# Mutating a minibinder against a bacterial DJ-1/PfpI family protein

The starting design was an 84-residue minibinder, modelled with three helices and a short strand lying against a bacterial DJ-1/PfpI family protein.

Target sequence: MGKILIVLSAADHWMRADGTLAPAGFWAEELINMHRVLVAAGQEVDVATPGGMTPVPDPDSLNQEFVGPDAARFKAYLEALAPCLRSTLRLSDVSAATYGAVVIPGGHGPLEDLYKDPDMGRLLEEADRGE

Starting binder: PRLRDFDLAAFAAVAADEDPEEVMRRRARSALRDNERVLERLRRRAEDDEEVRERLVPLLEALLDAARSSSSPFSFFFFLPFSS

Folding the sequences together gives this model.
């Protein structure tokens, strides 16, 4: 019976195929919903990022014109999480043996860093091998 | 490459002539199908495993419900249960 690990991208931009950069980050509502569900279920939760870097939210996910009036509530939730997000575990240091499951929110950020990350690949292989 | 329950193509770069929002919606549907397969396997294991029945199945169900209720079409996550 292990903890739950959330793995977040640490990217703040992603590169389109034409070479232009666009803002990226974790999608605020997705992280908030996952964190809320896990805490409500009484789970111990760790957060890890590549290199232990502080993850940033996708600016569109906090833009009221894009997500509506919930933007203020999302901002407040992320402010409460800020100490946790500033001190994430390094993805290279985590082991499948510590956790009962890993949850990985989607978004453009994972396209930029997690897809390429050998530590993400290692963790996926450890999870697959355990079954 | 495809690991047992997941299609890593969900992390692949978006082609320059593709609409990024449509690609992300497609990937979210694919990830949802992957998580549904995980849930089906957990439900079968739950018949003989109290930890899976009492903890992992309800947890994944709650995460999926939250993702489906999100106002964002980018409800795109993976749930990787480990076993000893």
């Amino acid at each position: 019976m292990g903890k739950i690990l959330i793995v977040l991208s640490a990217a703040d931009h992603w590169m389109r195929a034409d070479g232009t950069l666009a803002p990226a980050g974790f999608w605020a509502e997705e992280l908030i919903n996952m964190h809320r569900v896990l805490v409500a279920a009484g789970q111990e939760v760790d957060v890890a990022t590549p290199g232990g870097m502080t993850p940033v939210p996708d600016p569109d996910s906090l833009n009221q014109e894009f997500v509506g009036p919930d933007a203020a509530r999302f901002k407040a939730y992320l402010e409460a999480l800020a100490p946790c997000l500033r001190s994430t575990l390094r993805l290279s240091d985590v082991s499948a043996a510590t956790y009962g499951a890993v949850v990985i929110p989607g978004g453009h950020g994972p396209l930029e860093d997690l897809y390429k990350d050998p530590d993400m690949g290692r963790l996926l292989e450890e999870a697959d091998r355990g079954e | 490459p495809r690991l047992r329950d997941f299609d890593l193509a969900a992390f692949a770069a978006v082609a320059a002539d593709e609409d990024p929002e449509e690609v992300m919606r497609r990937r979210a549907r694919s990830a949802l199908r992957d998580n549904e397969r995980v849930l089906e396997r957990l439900r079968r294991r739950a018949e003989d495993d109290e930890e899976v029945r009492e903890r992992l199945v309800p947890l994944l169900e709650a995460l999926l419900d939250a993702a489906r209720s999100s106002s964002s079409p980018f409800s795109f996550f993976f749930f990787l249960p480990f076993s000893s």

In and around that strand, binder F76, F78, L80 and F82 made backbone hydrogen bonds to target G106, I104, V102 and G100, respectively. The binder's first helix lay against target Y115, L124 and D128, its second reached W14 and H108, and its third covered M34, V37 and L38. All structures and binding outcomes here are computed predictions, not measurements, and may be mistaken. Each trial mutated the incumbent, meaning the best design so far.

## Trial 1: R55E, L63F, F79Y

Together, R55E, L63F and F79Y were predicted to impair binding. Binder R55 had touched target M1, L63 had rested on M34 and V37, and F79 on A101 and V103. The variant could not be placed reliably, so its contacts offered no explanation. The charge reversal or a hydroxyl on a nonpolar surface may have contributed.

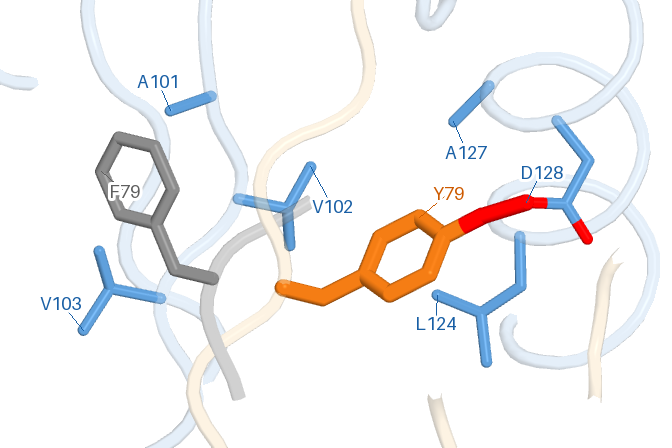
F79Y near target A101 and V103, with the old side chain gray, the new one orange and target residues blue. The close-ups each come from a single predicted structure, whose polar contacts are dashed; the text counts only contacts that most of the models share.

## Trial 2: F77L, F78D

Predicted affinity hardly moved with F77L and F78D, and the incumbent stayed. The smaller L77 kept target M34 but lost V103. D78 no longer packed against target I104, yet retained the backbone hydrogen bond to it, suggesting that strand pairing mattered more here than the side chain.

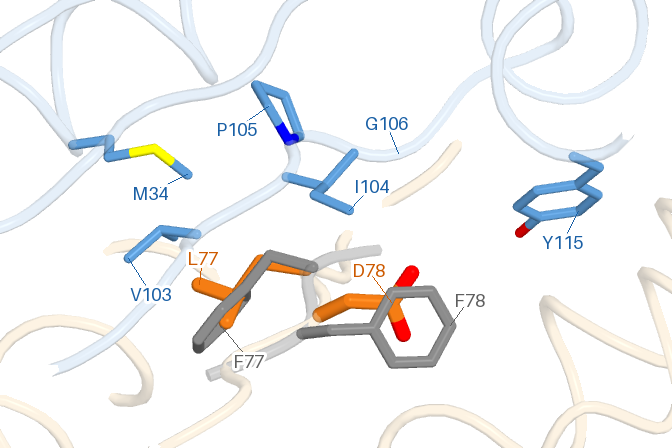
F77L and F78D beside target M34, V103 and I104.

## Trial 3: R41P, L80F

The pair R41P and L80F came out level in the prediction and was not kept. Proline removed the binder's salt bridge to target E131, which was apparently dispensable in this combination. F80 preserved the backbone bond to target V102 and the contact with L124, but stopped packing against V102.

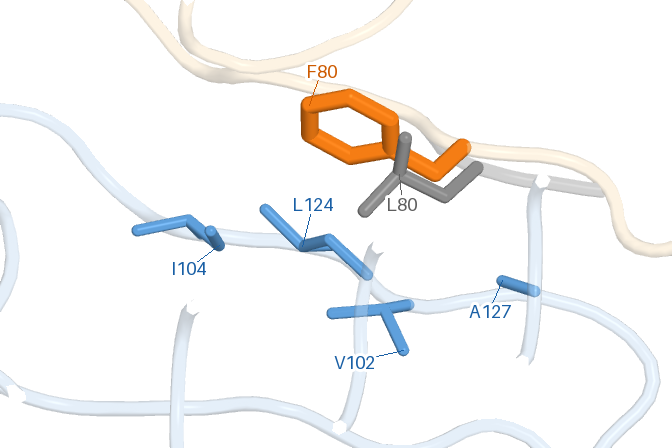
L80F among target V102, I104, L124 and A127.

## Trial 4: L3M, P81H

With L3M and P81H, the design was about as likely to bind, by the model, and neither mutation was retained. Binder residue 3 exchanged target L124 for A127 and D128, perhaps an even trade. H81, like the proline before it, only grazed target G100.

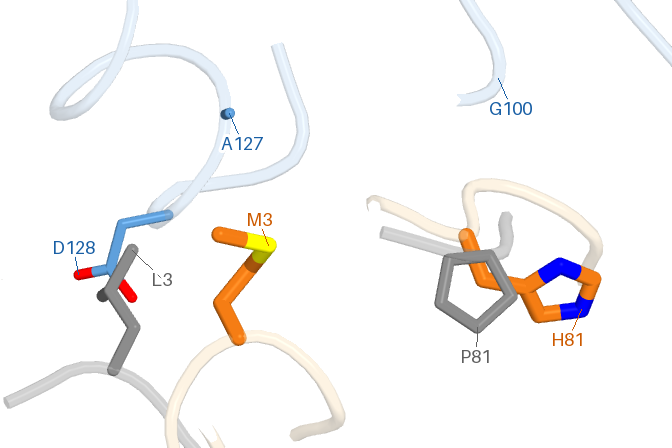
L3M and P81H near target G100, A127 and D128, with the old binder laid onto the new pose.

## Trial 5: L3R, A16V, L63E

Introducing L3R, A16V and L63E made predicted affinity fall sharply, and no dependable pose emerged. Binder A16 had only brushed target A17, whereas L3 had covered L124, and L63 had covered M34 and V37. Putting charges on these nonpolar patches probably cost the most, since burying a charge strips away its water.

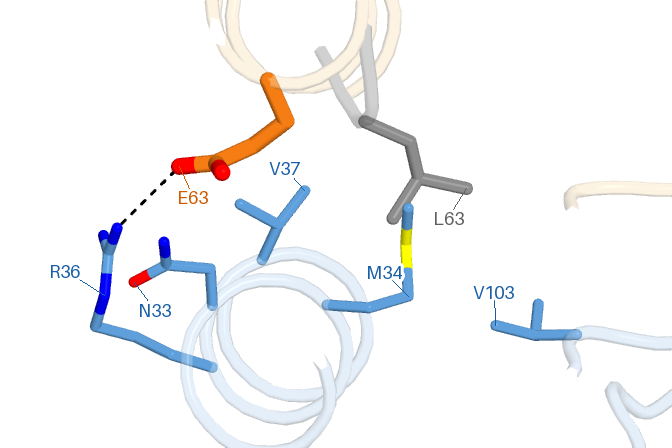
L63E beside target N33, M34 and V37.

## Trial 6: V14I, F82I

The variant carrying V14I and F82I came out ahead in the prediction and became the incumbent. Binder V14 had scarcely reached target A17 and L111, while the longer I14 settled against target W14. I82 kept the backbone bond to target G100 and most of the pocket formed by A96, Y99, A101 and A127, losing V102. Either the extra reach or a more compact pocket residue could account for the gain.

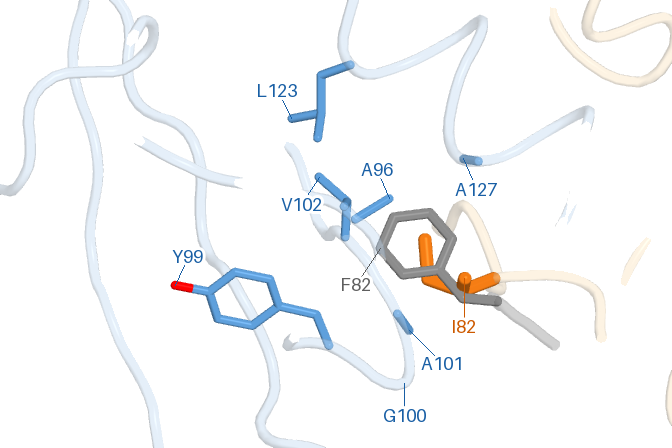
F82I among target A96, Y99, G100, A101 and A127.

## Trial 7: F11W, R27M, L63E

F11W, R27M and L63E were predicted to destabilize the complex severely. In the incumbent, binder F11 and R27 both touched target L111, but the variant's placement was too uncertain to show what replaced those contacts. L63E had now appeared in two large setbacks, which suggested, without isolating it, that a carboxylate suited target M34 and V37 poorly.

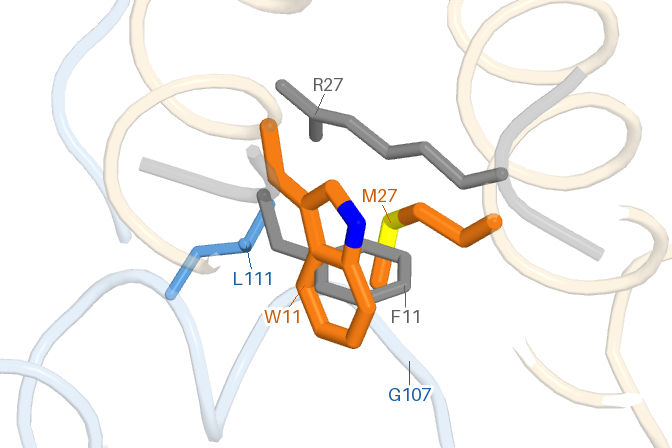
F11W and R27M near target G107 and L111, with the variant laid onto the earlier design's pose.

## Trial 8: I14M, L56M, F76H

Combining I14M, L56M and F76H left predicted binding essentially unchanged, so the incumbent stood. Binder M14 lost target W14, while M56 made firmer contact with G100. H76 held the same backbone bonds to target E30 and G106 as phenylalanine and still lay against G106, so the type of ring seemed to matter little.

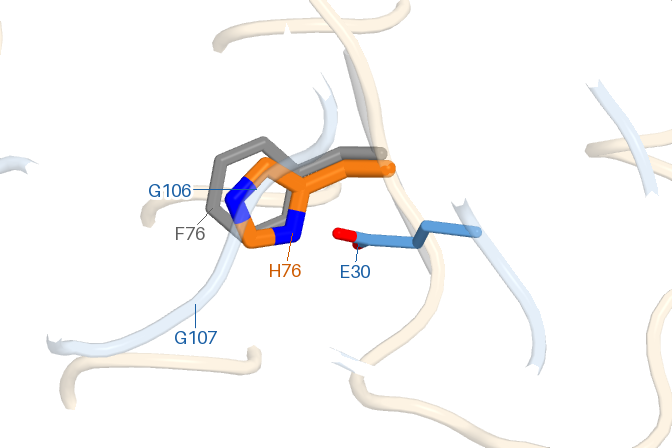
F76H beside target E30, G106 and G107.

## Trial 9: A13P, L80I

With A13P and L80I, predicted affinity rose substantially, and both were carried forward. Binder A13 had made no lasting contact, but P13 lay against target Y115. Proline packs well on aromatic rings and may also have stiffened the loop. I80 kept its backbone bond and packing with target V102 and exchanged L124 for I104; its branched side chain generally suits a strand. Binder F11 also gained target I104 and L114. The two mutations' shares could not be separated.

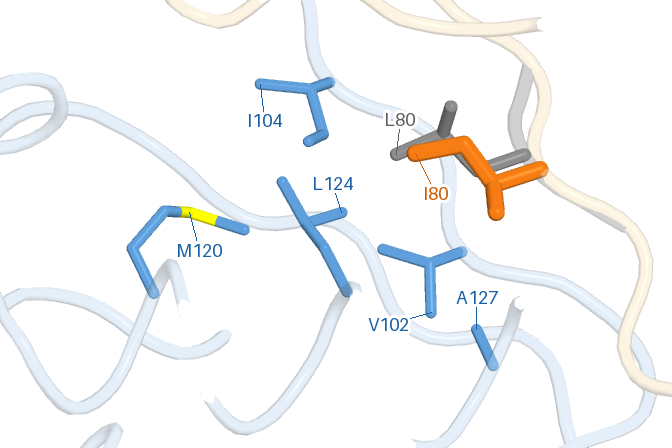
L80I among target V102, I104 and L124.

## Trial 10: D7F, F76Y

D7F and F76Y finished about even with the incumbent in the prediction and were set aside. Where binder D7 had lacked a steady partner, F7 reached target I104, L114, Y115, M120 and L124. Y76 added hydrogen bonds to target E30 and the G107 backbone. However, binder F6, F11 and I80 lost target L124, L114 and I104, respectively, so the new ring may partly have displaced existing packing.

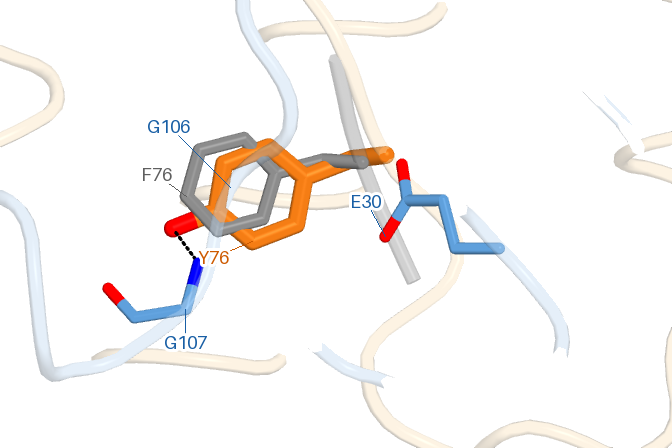
F76Y beside target E30, G106 and G107.

## Trial 11: L3I, F74Y, F78M

The combination of L3I, F74Y and F78M came out behind in the prediction. Binder residue 3 moved from target D128 to L124, Y74 only skimmed W27, and M78 kept the backbone bond to I104. Binder I80 lost its packing against target I104, but these modest changes did not clearly explain the decline.

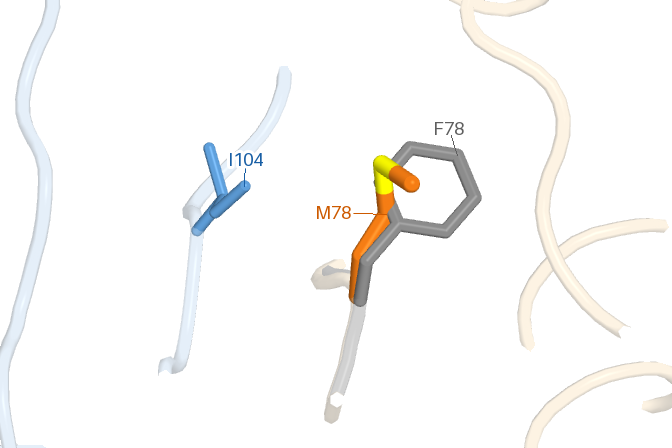
F78M beside target I104.

## Trial 12: A16N, S69N

A16N and S69N made the design less likely to bind, by the model. Binder N16 sat more closely against target A17 than alanine had, while N69 gave up the serine's faint contact with target E29. The contacts left this result unexplained.

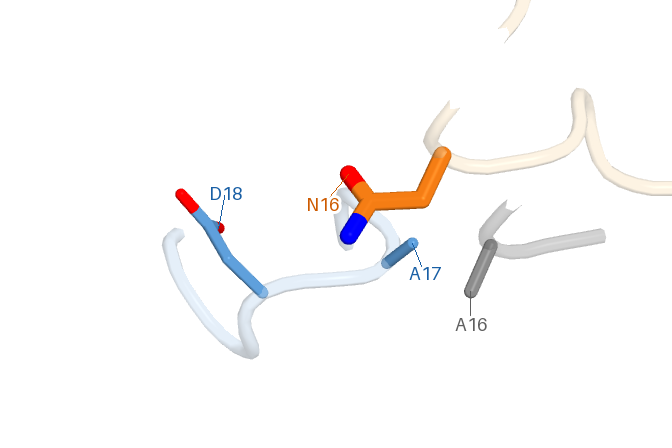
A16N near target A17 and D18.

## Trial 13: S75H, I82Y

S75H with I82Y was predicted to impair binding greatly. The pose shifted: binder Y82 left the pocket around target A96 and Y99 for G130, losing the backbone bond to G100. Binder residue 75 moved from target E30 to G106 and G107, and S71 lost its bonds to E29. Since phenylalanine had fitted the pocket, tyrosine's hydroxyl may have been the obstacle, although H75 could also have pulled the strand out of register.

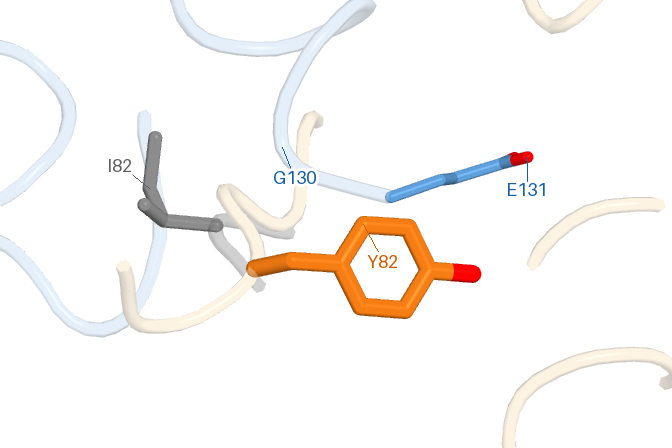
I82Y near target G130 and E131, with the old binder laid onto the new pose.

## Trial 14: S71K, S72L, F79W

After S71K, S72L and F79W, predicted affinity fell steeply. Binder S71 had hydrogen-bonded to target E29 through both backbone and side chain; K71 made no stable contact despite its complementary charge. L72 still touched target W27, and W79 still covered A101 and V103. Losing the serine's bonds was a plausible cause, though tryptophan's bulk may have added strain.

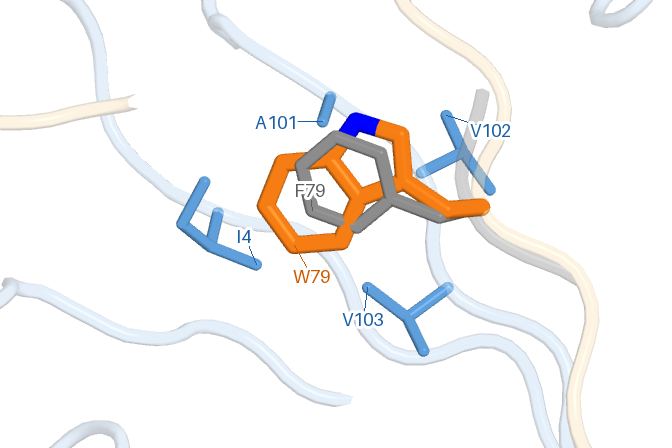
F79W beside target I4, A101 and V103.

## Trial 15: L3I, D7F, F78M

Together, L3I, D7F and F78M were predicted to stabilize the complex, and this variant became the incumbent. Binder I3 kept target D128, adding a backbone hydrogen bond to it and contact with A127. F7 again filled the nonpolar patch around target L114, M120 and L124, while M78 maintained the pairing with I104. Each mutation had already appeared in a level or losing variant, so the benefit apparently depended on the combination.

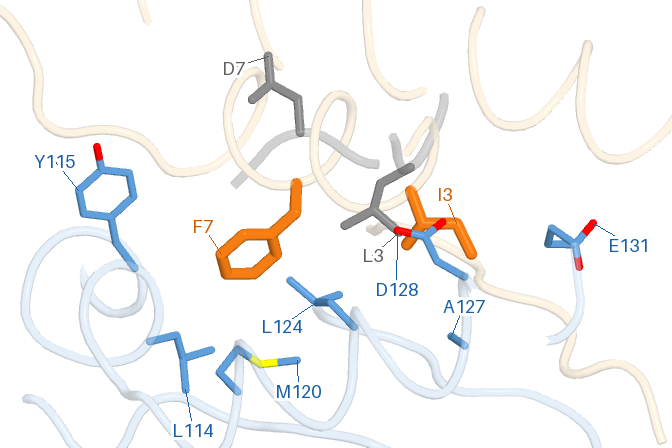
L3I and D7F near target L114, Y115, M120, L124, A127 and D128.

## Trial 16: L63F, F74Y

L63F and F74Y made no appreciable difference to predicted binding and were not adopted. Binder F63 added target L38 and V103 to M34 and V37, and Y74 gained W27. Possibly offsetting this, binder S72 lost target W27, and I3 lost its bond to D128. Phenylalanine was thus tolerated at position 63, making R55E or F79Y likelier causes of the decline in trial 1, though the background differed.

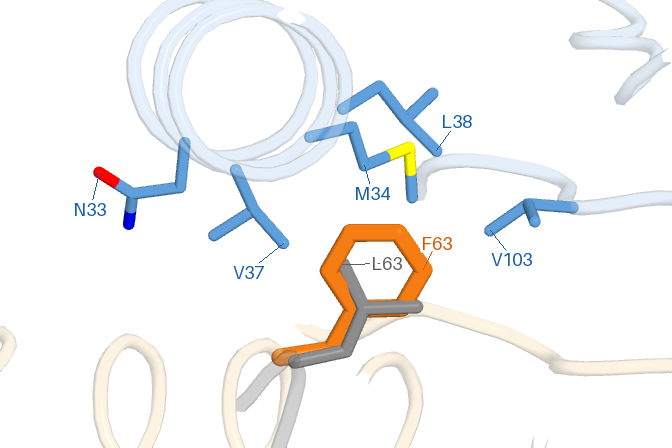
L63F among target M34, V37, L38 and V103.

## The resulting design

The best design came from trial 15 and finished far ahead of the start in the prediction, with a confidently modelled interface. It carried L3I, D7F, A13P, V14I, F78M, L80I and F82I.

Final binder: PRIRDFFLAAFAPIAADEDPEEVMRRRARSALRDNERVLERLRRRAEDDEEVRERLVPLLEALLDAARSSSSPFSFFMFIPISS

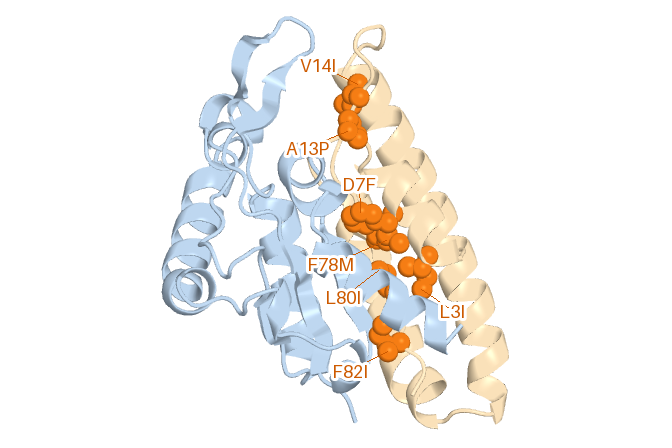
The final complex, with the target pale blue, the binder pale orange and side chains that differ from the start as orange spheres.

## What this target wants from a binder

The predictions favored a binder whose residues 76, 78, 80 and 82 paired in register with the target backbone from G106 to G100. Positions 76 and 78 accepted varied side chains, while isoleucines at 80 and 82 belonged to improved designs.

Around the strand, the predictions favored nonpolar coverage: binder F7 and F11 over the surface spanning target I104, L111 and L124, I3 beside A127, P13 against Y115, and I14 near L111. Binder L59 and a leucine or phenylalanine at 63 covered the target helix bearing M34, V37 and L38. A small hydrogen-bonding residue, binder S71, suited target E29.

The predictions argued against glutamate at binder position 63, and more tentatively against arginine at 3, lysine at 71, tyrosine at 82, and tyrosine or tryptophan at 79. All these preferences were inferred from mutations made in combination, and added contacts did not by themselves ensure higher predicted affinity.